The target is acylphosphatase from Clostridium: MVRYYIIVDGRVQGVGFRFFCTMTARKYDLTGWVRNMENGMVEMEVQGDDSSITKYIKDIKKGNRFIRVDELYQKKIEILPNERTFTEKY

The starting binder is a nanobody, numbered sequentially along its chain: EVKLVESGGGLVQPGGSLRLSCAASGFTFSLAILAWYRQTPGKQRDLVADIVLDGGTLYGDSVKGRFTISRDNTKNTVYLQMNSLKPEDTAVYYCTAIIFRGRRLRGQTQSWGQGTQVTVSS

All structures here are modeled, and every effect on binding is a prediction drawn from them rather than a measurement.

With D50Y and R103K, predicted binding comes out far weaker than for the starting design. Binder Asp50 in CDR2 normally forms a salt bridge with target Lys75, while Arg103 in CDR3 forms one with target Asp9. The variant cannot be placed reliably on the target, so its contacts are unknown, although tyrosine lacks the charge to keep the Lys75 bridge.

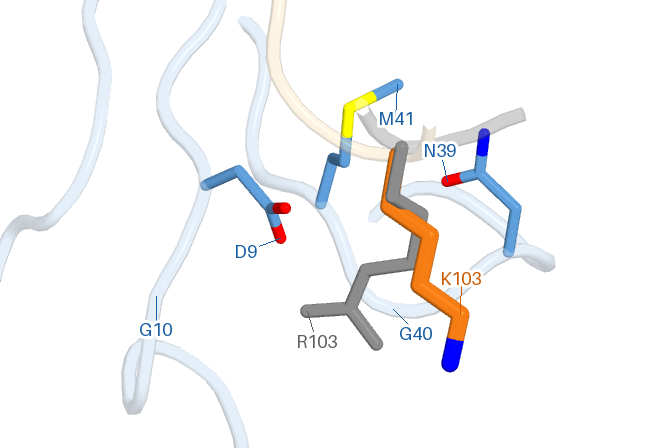
R103K overlaid on the earlier pose, with the old side chain gray, the new one orange, and target Asp9, Asn39, Met41 and their neighbors blue. Each close-up shows one of several predicted models, with close polar atoms joined by dashes; the discussion ignores those that don't recur across predictions.

The binder is altered by L58V, and its modeled grip loosens greatly. Leu58 in CDR2 rests against target Ile77 and Glu78, whereas valine reaches only Ile77. The shorter side chain probably covers too little of this loop.

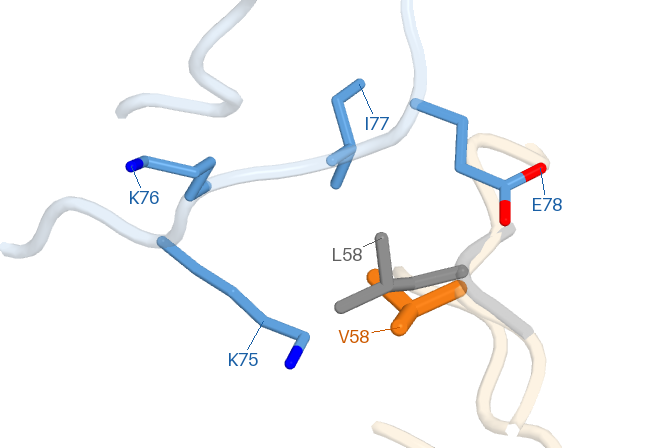
L58V beside target Lys75, Lys76, Ile77 and Glu78.

The verdict on R103Y is essentially unchanged predicted binding, so the starting design remains the running best. Tyrosine gives up the salt bridge to target Asp9 and hydrogen bonds to the backbone of Gly10 and Asn39, and only grazes the surface. Binder Leu105 shifts its backbone hydrogen bond from target Glu71 to Asp9 and packs there too, which may compensate.

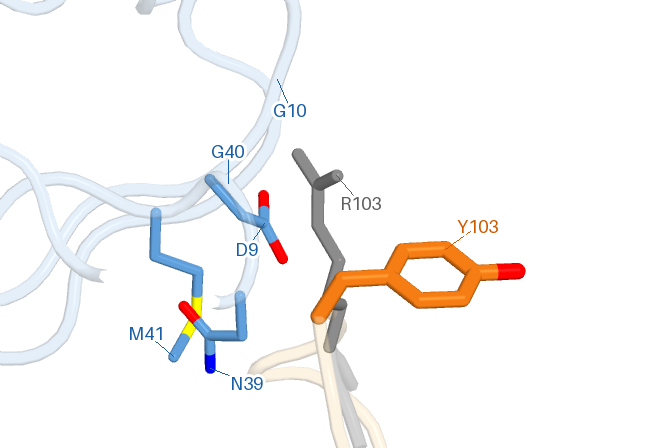
R103Y near target Asp9, Asn39 and Met41.

With G56S and R103K, computed binding comes out stronger, and this variant becomes the running best. In CDR2, Ser56 hydrogen-bonds to target Glu45 and lies against Ile77, both of which glycine hardly reaches. Lys103 loses arginine's polar contacts, but the backbones of binder Gly102 and Leu105 gain bonds to target Asn39 and Asp9, the latter replacing a bond to Glu71. Neither substitution can be credited alone, though tolerance of Lys103 here points to D50Y as the likelier problem in the first trial.

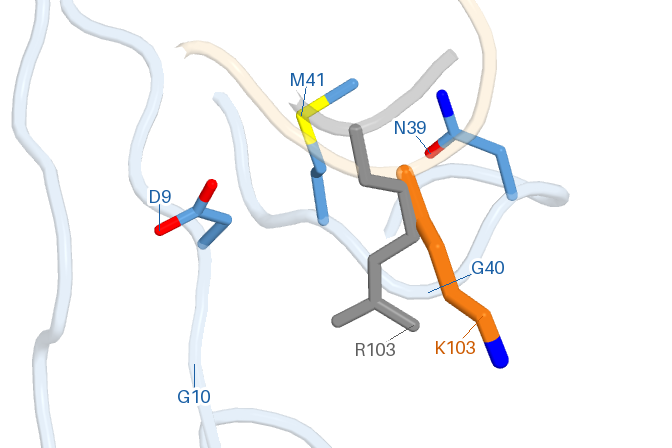
R103K near target Asp9, Asn39 and Met41.

The binder is altered by L31I in CDR1 and R104Y in CDR3. Its predicted grip is thereby much loosened. Both positions touch the target only lightly, before and after. Elsewhere, binder Phe100 leaves target Ile7, and CDR3 trades its backbone bonds with target Asn39 and Asp9 for bonds with Glu71. The loop seems to settle less favorably, through either substitution or both.

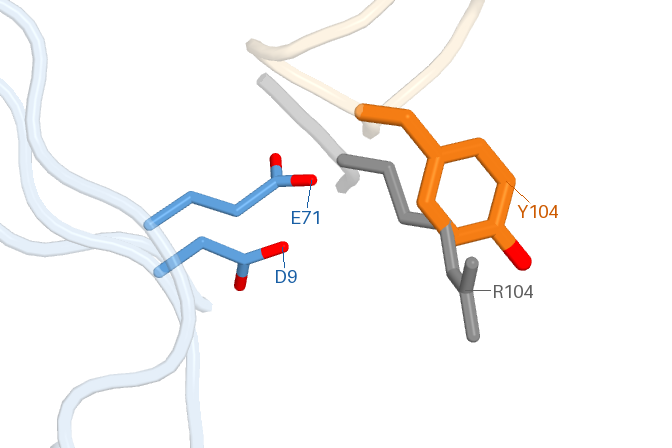
R104Y with target Asp9 and Glu71.

The verdict on L53Y with L58Y is sharply reduced binding in the model. In the running best, these CDR2 leucines cover target Tyr5 and the Ile77–Glu78 stretch, respectively. The variant has no dependable pose, so crowding by the larger rings is only a possible explanation.

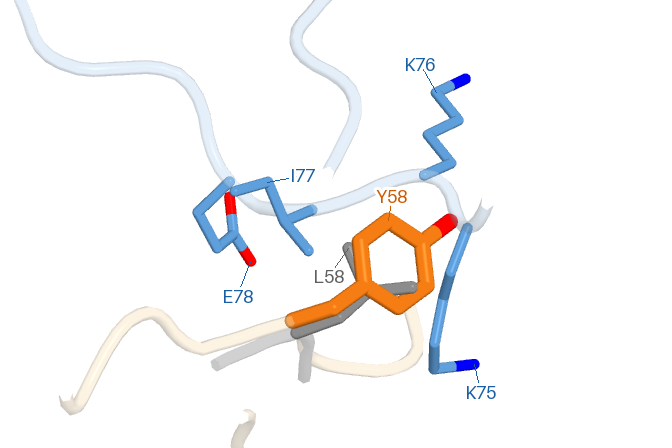
L58Y beside target Lys75, Lys76, Ile77 and Glu78.

With Q108R, binding is predicted to be stronger than for the running best, and the substitution is kept. Glutamine and arginine at this CDR3 position both merely brush target Tyr73. Binder Arg106 gains packing against target Glu71, while binder Val52 and Asp54 lose it against target Ile77 and Tyr5. These shifts do not clearly explain the gain.

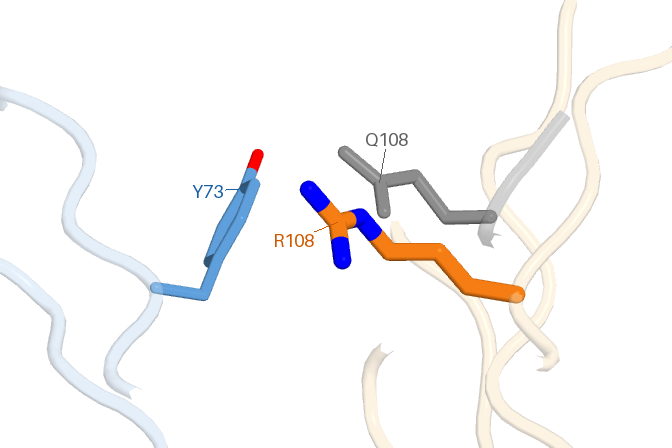
Q108R next to target Tyr73.

The binder is altered by D54S. Its modeled grip tightens, and Ser54 is carried forward. Aspartate at this CDR2 position leans on target Trp33 but holds a negative charge near target Glu45. Serine keeps the Trp33 contact and hydrogen-bonds to Glu45, apparently turning a repulsion into an attraction.

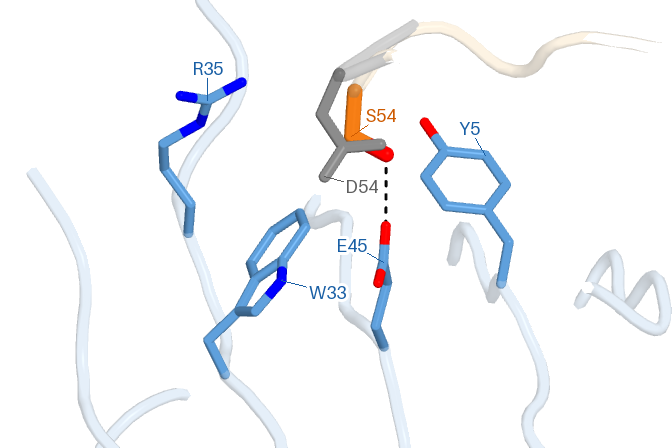
D54S among target Tyr5, Trp33, Arg35 and Glu45.

The verdict on S56F with R108F is greatly reduced predicted binding. No trustworthy pose emerges. Phenylalanine cannot reproduce the hydrogen bond from binder Ser56 to target Glu45 and may be too bulky beside Ile77, but removing binder Arg108 could also contribute.

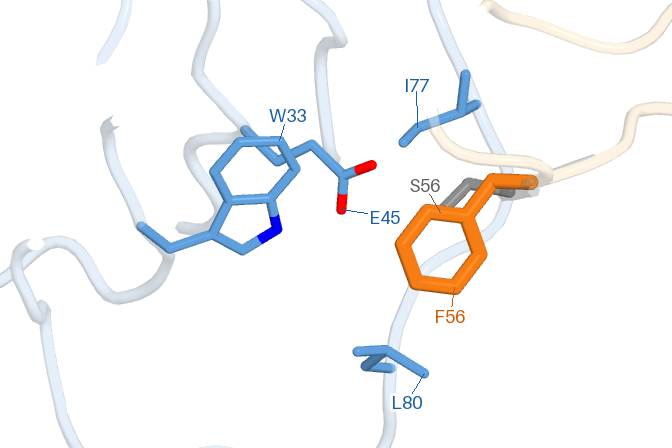
S56F among target Trp33, Glu45, Ile77 and Leu80.

With K103F and R108D, computed binding comes out weaker than for the running best. Binder Phe103 only skims the target, as lysine does, and Asp108 makes no lasting contact. Binder Gly102 loses its bond to target Asn39, and binder Leu105 and Leu58 lose packing against target Val8 and Lys76. The drop in positive charge on CDR3 may matter, but the two substitutions cannot be separated.

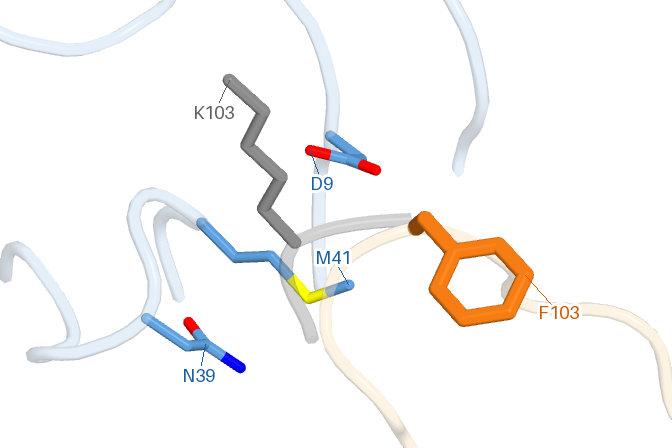
K103F near target Asp9, Asn39 and Met41.

The binder is altered by S54Y, which loosens its predicted grip. Tyrosine still meets target Trp33 and also reaches Lys89, but the hydrogen bond to Glu45 disappears. A hydroxyl held close to the backbone seems more useful here than extra aromatic surface.

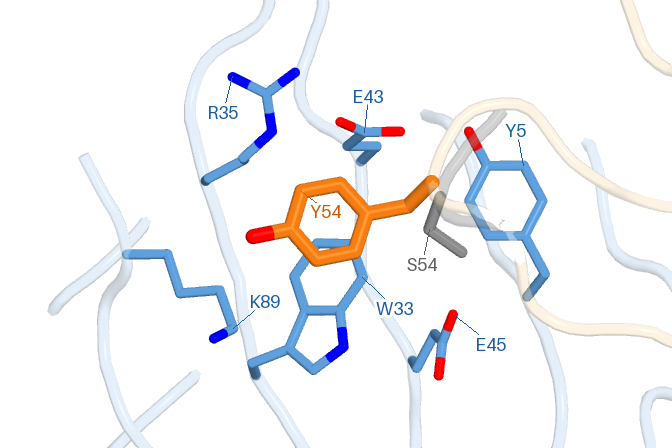
S54Y among target Tyr5, Trp33, Glu45 and Lys89.

The verdict on L105K is reduced binding in the model. Leu105 in CDR3 nestles among target Ile7, Val8, Asp9, Met41, Glu71, Leu72 and Tyr73, with a backbone bond to Asp9. Lysine holds none of these contacts, probably because its charge is costly to bury in a largely nonpolar patch.

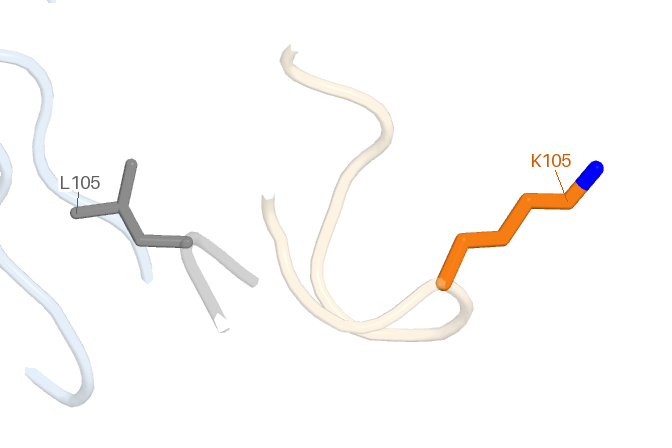
L105K, with the earlier binder overlaid on the new pose.

With F100L, predicted binding comes out about equal to the running best, which stays in place. Phe100 in CDR3 sits against target Ile7 and Tyr73, while leucine only grazes Ile7, Met37, Asn39 and Met41. The bond from binder Gly102 to target Asn39 also goes, suggesting that neither it nor the ring is essential.

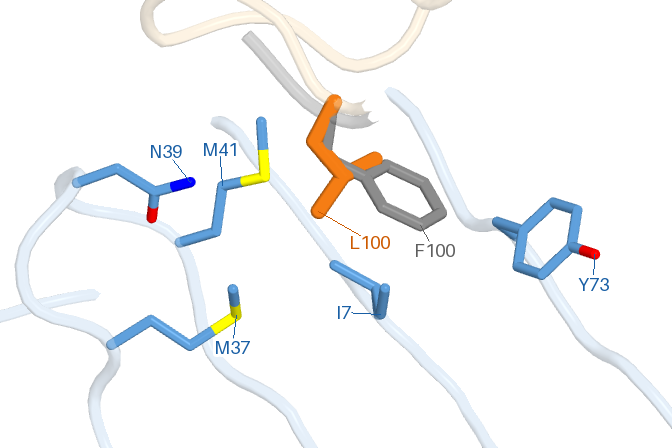
F100L among target Ile7, Met37, Asn39, Met41 and Tyr73.

The binder is altered by L105A. Its computed grip is thereby loosened. Like lysine, alanine makes no stable contact with the patch around target Ile7, Met41 and Leu72. Since alanine adds no charge, losing leucine's nonpolar bulk is the likely cause common to both trials.

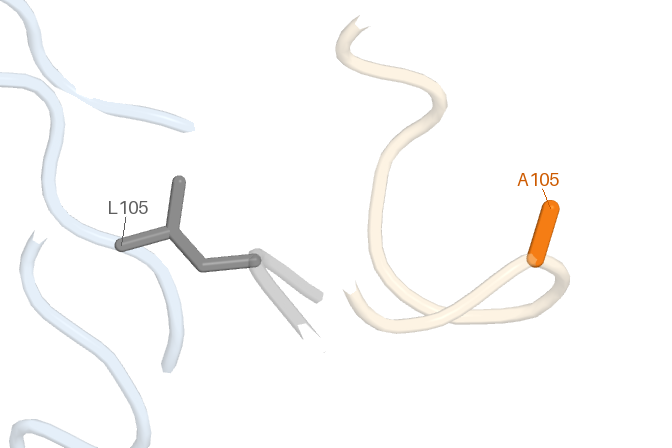
L105A, with the earlier binder overlaid on the new pose.

The verdict on L53P with S56G is reduced predicted binding. Binder Pro53 retains leucine's contact with target Tyr5, but Gly56 gives up the hydrogen bond to target Glu45 and most of the contact with Ile77. That fits a useful role for Ser56, although proline may also strain CDR2.

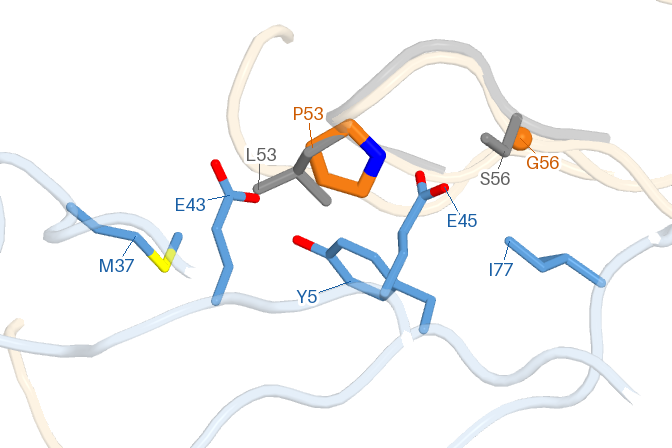
L53P and S56G with target Tyr5, Met37, Glu43, Glu45 and Ile77.

With T57K, modeled binding comes out about level with the running best, and the substitution is not kept. Threonine and lysine at this CDR2 position make the same backbone-to-backbone hydrogen bond with target Glu78, and the added charge brings no new salt bridge.

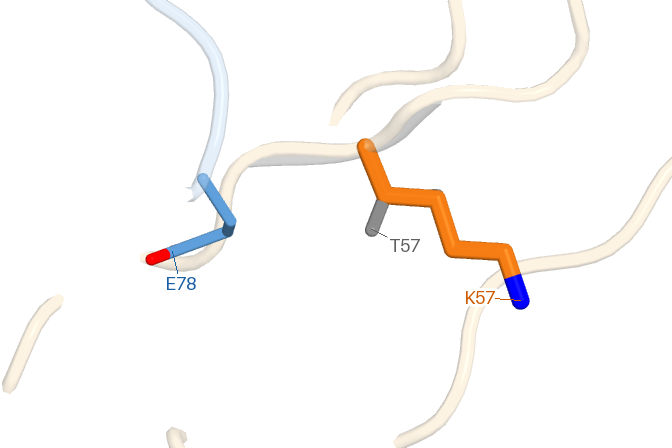
T57K beside target Glu78.

The binder is altered by T57V. Its predicted grip stays much as it was, and Thr57 is retained. Valine also preserves the main-chain bond to target Glu78, so threonine's hydroxyl appears dispensable.

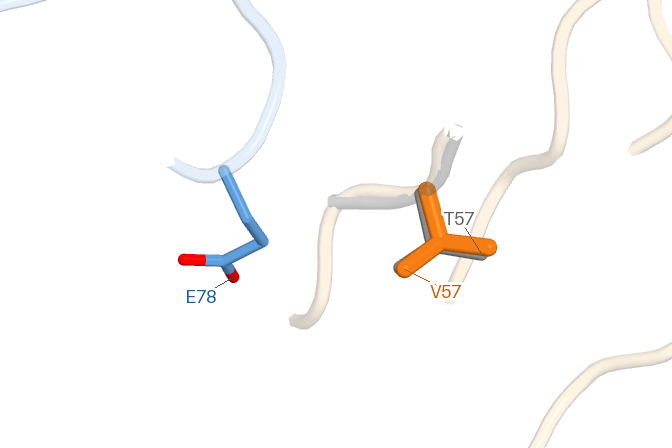
T57V beside target Glu78.

The best design of the series carries D54S, G56S, R103K and Q108R. It has a confidently modeled interface and is predicted to bind far better than the starting design.

Its sequence is: EVKLVESGGGLVQPGGSLRLSCAASGFTFSLAILAWYRQTPGKQRDLVADIVLSGSTLYGDSVKGRFTISRDNTKNTVYLQMNSLKPEDTAVYYCTAIIFRGKRLRGRTQSWGQGTQVTVSS

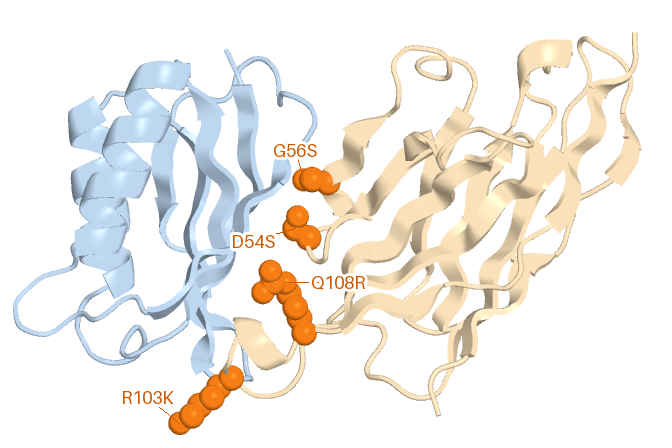
The whole final complex, with the target pale blue, the binder pale orange and the side chains that differ from the start as orange spheres.

Against this target, the predictions favor an interface shared mainly between CDR2 and CDR3. In CDR2, they favor small hydrogen-bonding side chains at 54 and 56 facing target Glu45, leucine at 58 along target Lys76 to Glu78, and probably aspartate at 50 opposite target Lys75. In CDR3, they favor leucine at 105 in the nonpolar patch around target Ile7, Met41 and Leu72, and arginine at 108 for reasons the contacts leave open. The model also shows binder Leu53 against target Tyr5, and salt bridges from binder Lys64, Arg104 and Arg106 to target Glu78, Asp70 and Glu71, none tested in isolation. Binder positions 57, 100 and 103 allow some variation.

The predictions disfavor a negative charge or a large ring at 54, the shorter valine at 58, and a charged or very small residue at 105. Aromatic residues at 50, 53, 56, 58 and 104 also warrant caution, though each appears only alongside a second substitution.